The binder covers a patch of a bacterial toxin centred on the strand from Leu to Ile, with neighbouring strands and two helices around it. This surface mixes hydrophobic side chains, charged groups and accessible backbone.

Target sequence: MKAFCWDAEKNKQLKAERGVQFEQVVLAIQQGQLLDILQHHNPEKYPHQRIFIVKFNNYIYCVPFIEDDQTIFLKTIIPNRKMTKRYRGS

Starting nanobody (VHH): QLQLVESGGGLVQAGGSLRLSCTASGSVSRMGWFRQGPGKEREFVAVIFWKSGIAYYVDSVKGRFTISRDNAKNTLYLQMNSLKSEDTAVYYCAANQRPPGWDYRYWGKGTRVTVSS

In silico complex, binder last:
Amino acid sequence: MKAFCWDAEKNKQLKAERGVQFEQVVLAIQQGQLLDILQHHNPEKYPHQRIFIVKFNNYIYCVPFIEDDQTIFLKTIIPNRKMTKRYRGS
Amino acid sequence: QLQLVESGGGLVQAGGSLRLSCTASGSVSRMGWFRQGPGKEREFVAVIFWKSGIAYYVDSVKGRFTISRDNAKNTLYLQMNSLKSEDTAVYYCAANQRPPGWDYRYWGKGTRVTVSS
């Protein structure tokens, strides 16, 4: 698996504002909580950008990422209320 | 109901290889392998996303195990190389039919792998 990386200042911001951090995403993937990988809606403009759908903290998160030959750069962590509710309601 | 049937387990010496198979009775969105060693909790091994063929692995098996699938046979494989005694476990095939799926909803009965030293 390629190395995961991220912007340290963004990680601090996510922790302060949303109570989440990129280390939790990596752990979720290692624990089998990667639920889906979505394509970017415009792959011509963003050919290496995709979205991890991961579960942790009893919630579903969308994690946009950029991939190159050596790394997976995690951009942000977006809680997804609609997906969380849909799963629990099904 | 989706059914998953594993095969390919057995006794193998450390350093050896085995290939596990799991046939699904219907369509899937993701399939993966979990394992449970003696006295341990079940742990994730690997997943493949069916449409894309993209795979992810737990770090302890990376470089040694390869997950793959055959669309025509609706079958998941786990090629296990350079086996170690710590790989001894019951290996379970698991799947979900629709993304994102909170948990793996469907589970096989497991296939036993024993790695002797």
């Amino acid at each position: 698996m390629k190395a995961f990386c991220w912007d340290a200042e963004k990680n601090k911001q996510l922790k302060a504002e949303r109570g989440v951090q990129f280390e939790q995403v990596v752990l979720a993937i290692q624990q089998g909580q990667l639920l889906d990988i979505l394509q970017h809606h415009n792959p011509e403009k963003y050919p290496h950008q995709r979205i991890f759908i991961v579960k942790f903290n009893n919630y579903i998160y969308c994690v946009p990422f950029i991939e190159d030959d050596q790394t997976i750069f995690l951009k942000t962590i977006i809680p997804n209320r609609k997906m969380t509710k849909r799963y629990r309601g099904s | 109901q989706l059914q998953l049937v594993e095969s390919g387990g057995g006794l193998v010496q450390a350093g050896g290889s085995l290939r596990l198979s799991c046939t699904a009775s219907g369509s899937v969105s993701r399939m993966g392998w979990f394992r449970q060693g003696p006295g341990k909790e079940r742990e994730f091994v690997a997943v493949i996303f069916w449409k894309s063929g993209i795979a992810y692995y737990v770090d302890s098996v990376k470089g040694r195990f390869t997950i793959s699938r055959d669309n025509a046979k609706n079958t998941l494989y786990l090629q296990m190389n350079s086996l170690k005694s710590e790989d001894t476990a019951v290996y379970y095939c698991a799947a979900n039919q629709r993304p994102p799926g909170w948990d793996y909803r469907y589970w096989g009965k497991g296939t036993r792998v024993t790695v002797s030293s």

Numbering runs sequentially along each chain, with no antibody scheme. At the start, binder Arg30, Phe49, Ile54 and Tyr56 meet the target's Leu34–Ile37 strand, binder Phe44 covers target Gln30–Gly32, and binder Trp102 and Asp103 reach target Lys55 and Tyr87. All structures and binding changes here are computed, not measured. Each mutant is compared with its parent, the best design so far.

## Mutant 1

Entry for F49W/Y104D. Predicted verdict: greatly impaired binder. Binder Phe49 lies along target Leu34–Ile37, while Tyr104 only grazes target Gly32. The mutant has no reliable pose. Tryptophan may be too bulky for the strand, but the added charge could also contribute.

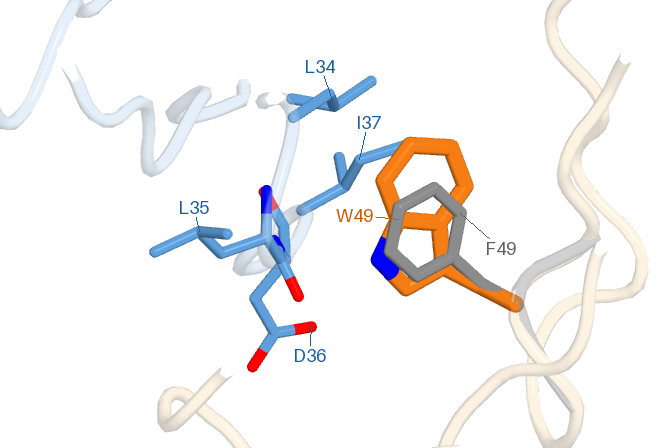
F49W on the parent's pose beside target Leu34–Ile37, with the old side chain gray, the new one orange and target residues blue. Dashes in these pictures mark polar contacts in a single prediction; the text goes by what most predictions agree on, which may be fewer bonds.

## Mutant 2

Following I54S/W102A, the complex shows improved predicted binding. Binder position 54 trades packing on target Ile37 for a hydrogen bond to target Arg50. In CDR3, Ala102 gives up tryptophan's broad contacts, and Asp103 loses its salt bridge to target Lys55, while framework Tyr57 gains contact with target Met1. The gains may outweigh these losses, though neither replacement is isolated here. This becomes the parent.

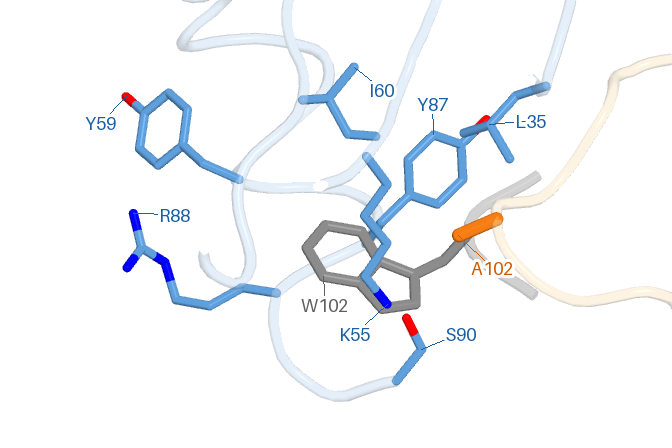
W102A near target Lys55, Ile60 and Tyr87.

## Mutant 3

With R30I/P100K, the complex is expected to form far less readily. Binder Arg30 rests on target Leu35 and hydrogen-bonds to its backbone, a bond isoleucine's side chain cannot make. Binder Pro100 makes only marginal contact. No convincing pose remains, and either replacement could be responsible.

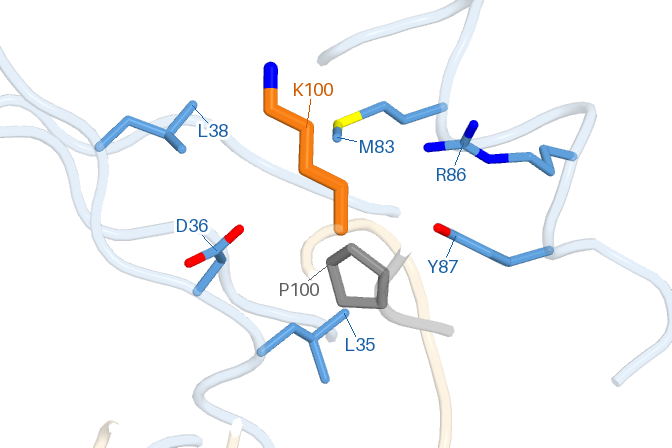
P100K on the parent's pose, near target Leu35, Asp36 and Tyr87.

## Mutant 4

R30N/R98E binding outlook: predicted strongly negative. The mutant cannot be placed with confidence. Asparagine is probably too short to reach target Leu35, and glutamate puts a like charge where binder Arg98 forms a salt bridge with target Asp36.

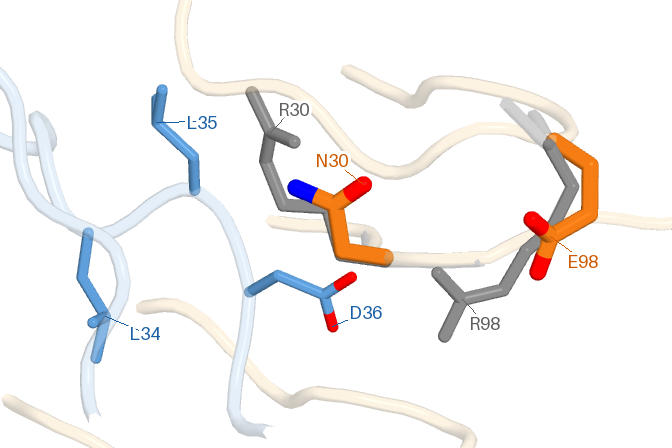
R30N/R98E on the parent's pose, beside target Leu34–Asp36.

## Mutant 5

Entry for Y56E. Computed verdict: greatly impaired binder. Binder Tyr56 sits against target Ile29, Leu34, Ile37 and Phe52. Glutamate keeps only the Leu34 contact, and the pose shifts. This hydrophobic patch appears to suit an aromatic ring much better than a carboxylate.

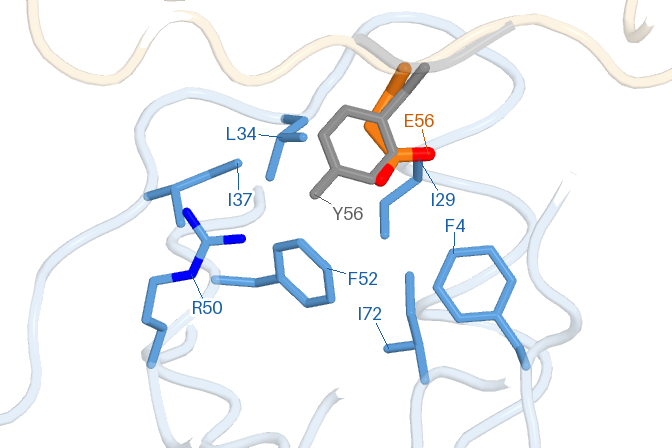
Y56E among target Ile29, Leu34, Ile37 and Phe52.

## Mutant 6

Following S54I, the complex shows impaired predicted binding. Isoleucine regains target Ile37 but loses the hydrogen bond to target Arg50, and binder Tyr57 leaves target Met1. This reversion shows that Ser54 contributes in its own right.

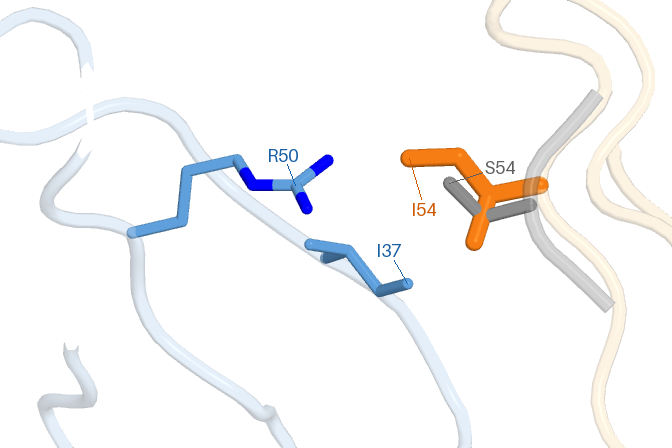
S54I beside target Ile37 and Arg50.

## Mutant 7

If the binder undergoes R30Q, the complex is expected to form far less readily. Replacing Arg30 alone is enough to leave the pose unresolved. Glutamine can donate hydrogen bonds, so the contact with target Leu35 probably also depends on arginine's reach or charge.

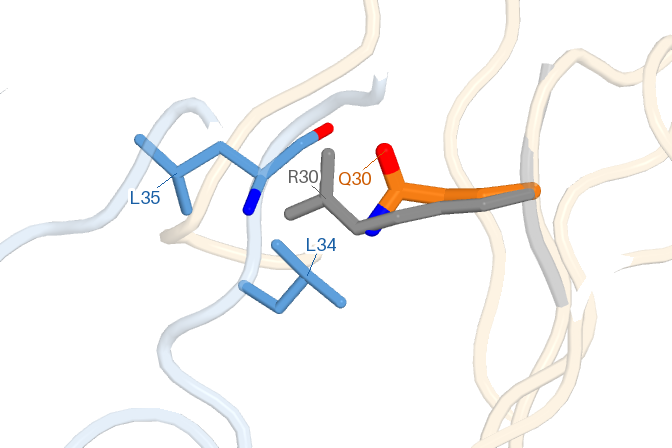
R30Q on the parent's pose, beside target Leu34 and Leu35.

## Mutant 8

G101L/A102Y binding outlook: predicted positive. Two small CDR3 residues that skim the surface give way to Leu101, against target Met83, and Tyr102, against target Arg86 and Ser90. Binder Arg30 gains a hydrogen bond to the backbone of target Leu34. Added packing from either replacement may explain the gain, and both pass into the new parent.

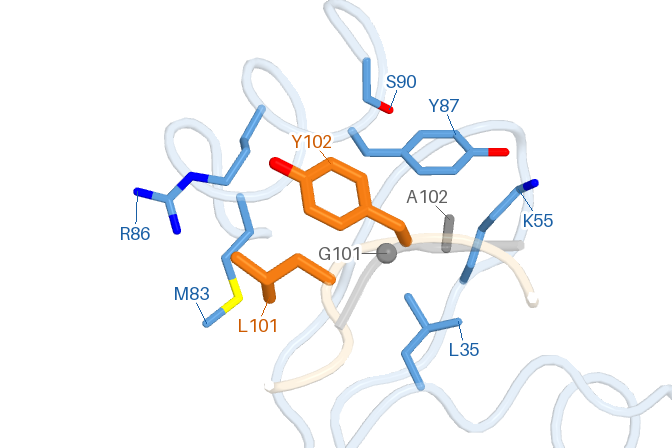
G101L/A102Y near target Met83, Arg86, Tyr87 and Ser90.

## Mutant 9

Entry for R30V/F49H. Predicted verdict: greatly impaired binder. No dependable pose emerges. Valine cannot reproduce binder Arg30's bond to the target backbone, and histidine offers target Leu34–Ile37 a smaller, more polar ring. Both may hurt.

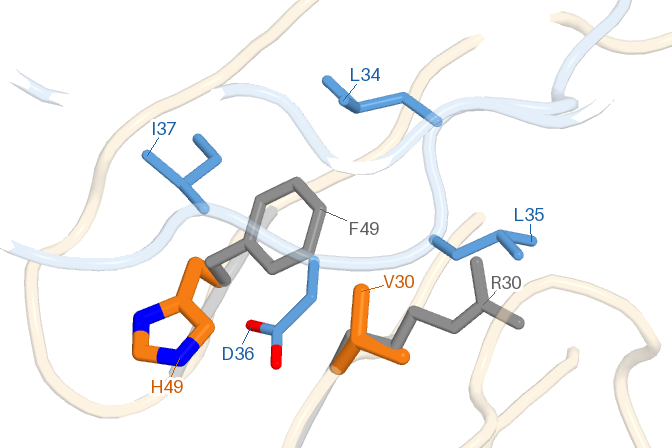
R30V/F49H on the parent's pose, along target Leu34–Ile37.

## Mutant 10

Following Y102A, the complex shows improved modelled binding. Alanine gives up the packing against target Arg86 and Ser90, and binder Arg30 loses its bond to target Leu34, but binder Leu101 now also reaches target Leu35. A small neighbour may let the leucine settle. This becomes the parent, and since it differs from mutant 2 only by G101L, the leucine earns credit for the gain over that design.

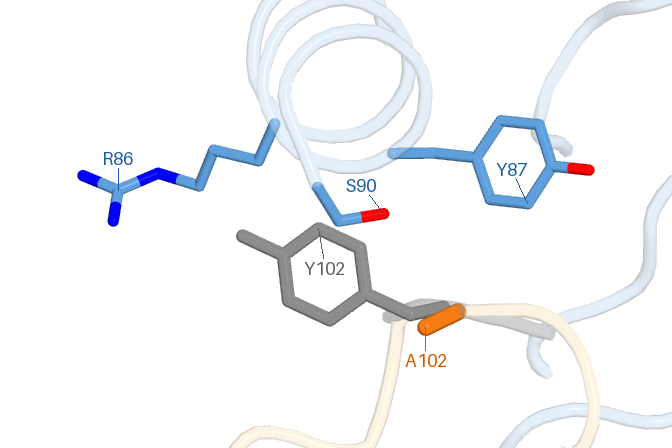
Y102A beside target Arg86, Tyr87 and Ser90.

## Mutant 11

With P100G, the complex is expected to form far less readily. Binder Pro100 presses against target Asp36, which glycine only brushes. Although binder Ala102 gains target Leu35, Leu101 loses target Leu35 and Met83, and Asp103 loses the salt bridge to target Lys55 present in this parent. Proline's rigidity plausibly holds the whole loop in place.

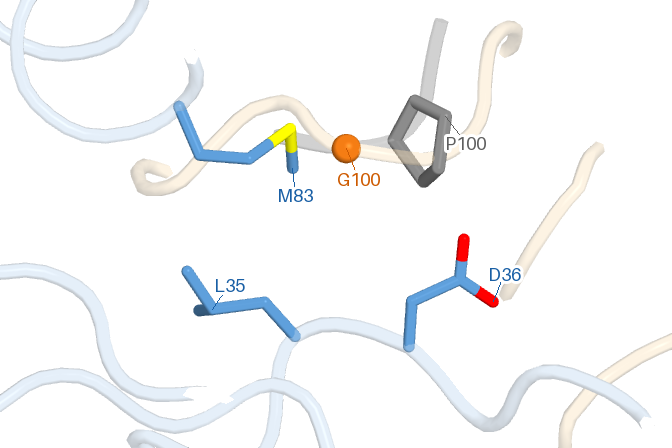
P100G near target Leu35, Asp36 and Met83.

## Mutant 12

R30Y/Y56W binding outlook: predicted strongly negative. The parent holds target Leu35 through Arg30, and target Leu34, Ile37 and Phe52 through Tyr56, whereas the mutant has no credible placement. Losing arginine could suffice, so this says little about tryptophan at 56.

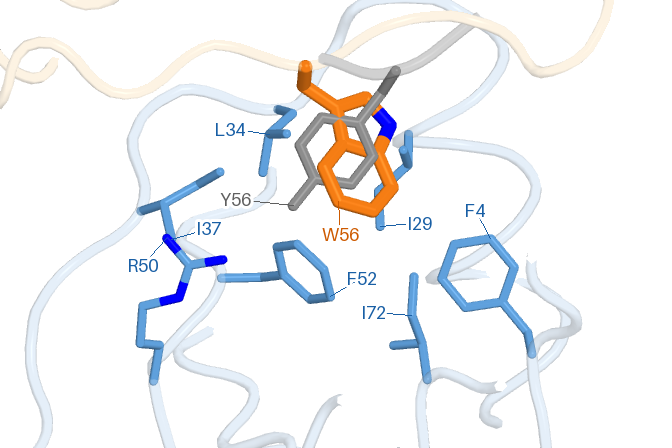
Y56W among target Leu34, Ile37 and Phe52.

## Mutant 13

Entry for F49P/S54A. Computed verdict: greatly impaired binder. The replacements remove the ring covering target Leu34–Ile37 and the hydroxyl that bonds to target Arg50, and the pose becomes uncertain. Proline may also distort the binder's backbone.

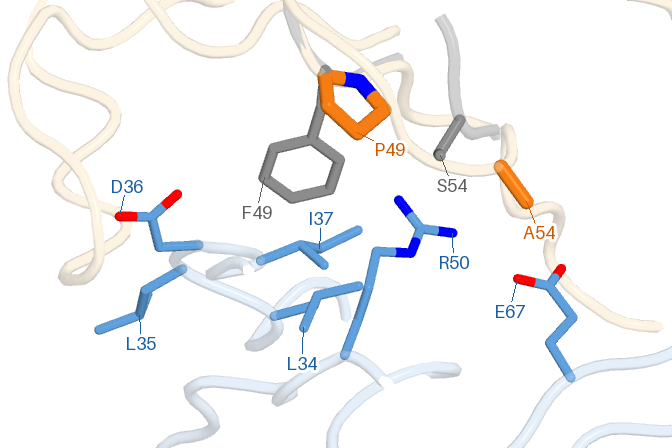
F49P/S54A on the parent's pose, near target Leu34–Ile37 and Arg50.

## Mutant 14

Following F49V/Y56V, the complex shows severely impaired predicted binding. Both of the parent's rings contact target Leu34 and Ile37, and the mutant finds no reliable pose. Valines are hydrophobic too, but are probably too short to cover this patch.

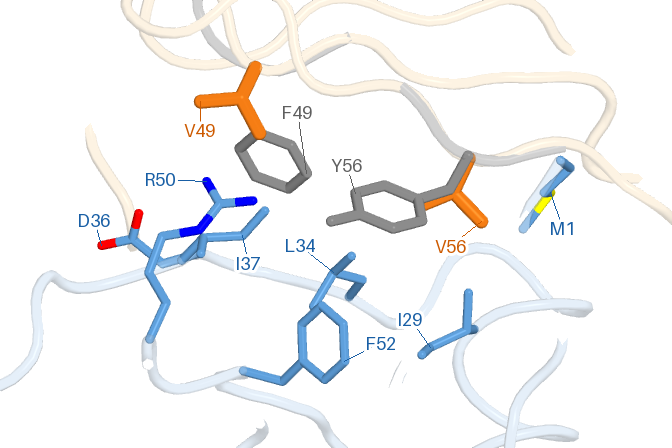
F49V/Y56V on the parent's pose, near target Leu34, Ile37 and Phe52.

## Mutant 15

If the binder undergoes S54N, the complex is expected to form less readily. Serine's hydrogen bond disappears, and asparagine only grazes target Ile37 and Arg50. Polarity alone seems insufficient, with the short hydroxyl offering better geometry.

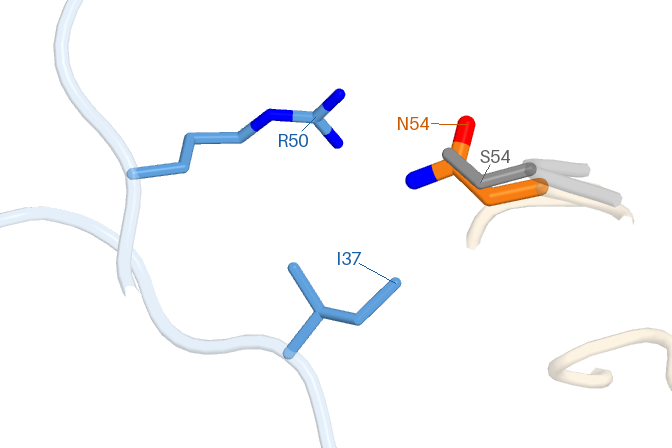
S54N beside target Ile37 and Arg50.

## Mutant 16

P100L/L101E binding outlook: predicted strongly negative. Binder Leu101 nestles against target Leu35, Ile53 and Met83, whereas glutamate hardly reaches Leu35. Binder Leu100 takes over target Ile53 and Met83, and other packing appears, but binder Asp103 loses its hold on target Tyr87. A charge beside hydrophobic residues, a looser loop or both may be the cause.

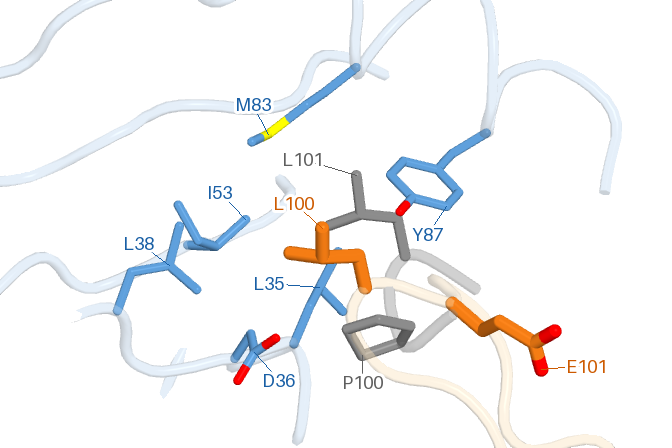
P100L/L101E near target Leu35, Asp36, Ile53 and Met83.

## Mutant 17

Entry for A102M. Predicted verdict: impaired binder. Like alanine, methionine only skims target Leu35, Tyr87 and Ser90. Binder Leu101 exchanges target Leu35 for Arg86, and binder Arg30 moves its backbone bond from target Leu35 to Leu34. As with tyrosine, bulk at 102 seems to disturb other contacts.

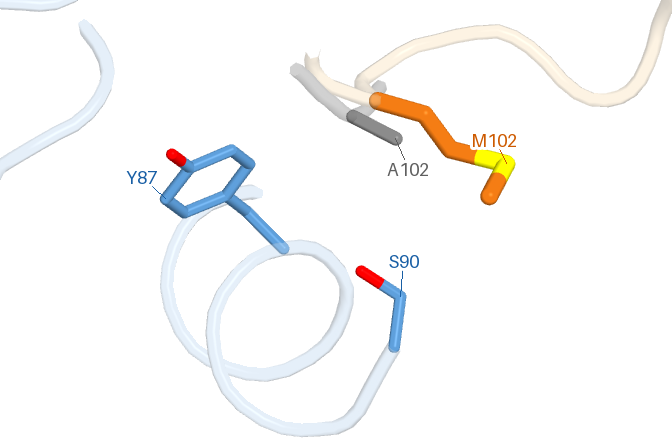
A102M beside target Tyr87 and Ser90.

## Mutant 18

Following R30F, the complex shows severely impaired modelled binding. No trustworthy pose is found. Phenylalanine could in principle lie against target Leu35, but its ring cannot supply arginine's hydrogen bond, suggesting that bulk is no substitute.

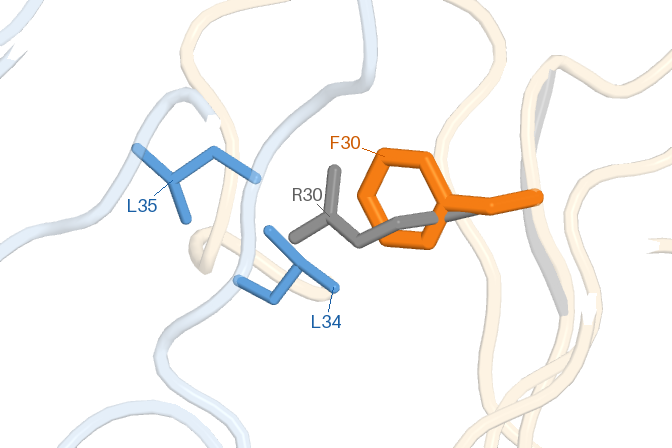
R30F on the parent's pose, beside target Leu34 and Leu35.

## Mutant 19

With R30V/F49I, the complex is expected to form far less readily. Branched aliphatic side chains replace the binder's hydrogen-bond donor and flat ring along target Leu34–Ile37, leaving no well-defined pose. The loss of Arg30 could explain this alone.

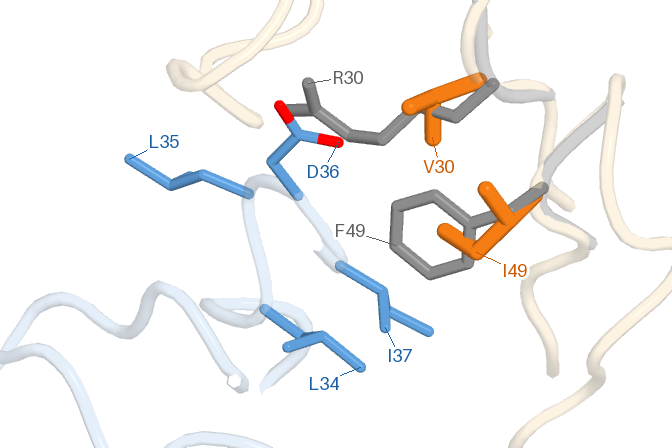
R30V/F49I on the parent's pose, along target Leu34–Ile37.

## Best design and target preferences

Mutant 10 ranks highest. It carries I54S/G101L/W102A relative to the start, is predicted to bind far better, and has a confidently modelled interface.

Final sequence: QLQLVESGGGLVQAGGSLRLSCTASGSVSRMGWFRQGPGKEREFVAVIFWKSGSAYYVDSVKGRFTISRDNAKNTLYLQMNSLKSEDTAVYYCAANQRPPLADYRYWGKGTRVTVSS

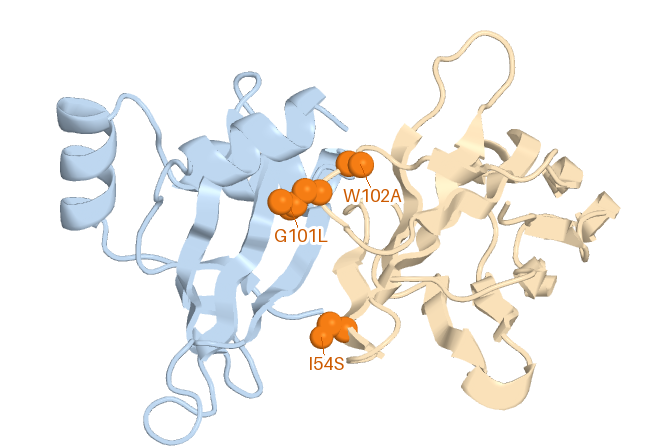
The whole final complex, with the target pale blue, the binder pale orange and side chains that differ from the start as orange spheres.

The predictions favor a binder anchored on the target's Leu34–Ile37 strand. Binder position 30 calls for arginine, which bonds to the strand's backbone, and position 56 for tyrosine against target Leu34, Ile37 and Phe52. Binder Phe49 is best kept, although it is only ever replaced alongside another residue. At binder position 54, serine reaches target Arg50 and outranks isoleucine and asparagine.

In CDR3, the predictions favor rigid Pro100, hydrophobic Leu101 against target Leu35, Ile53 and Met83, and small Ala102. Binder Asp103 engages target Lys55 and Tyr87, while binder Phe44, Tyr57, Asp59 and Lys62 cover target Met1 and Gln30–Gly32, though none of these is varied. The changes to avoid in the binder are replacing Arg30, placing acidic residues against the hydrophobic patches or target Asp36, loosening the loop at 100 and adding bulk at 102.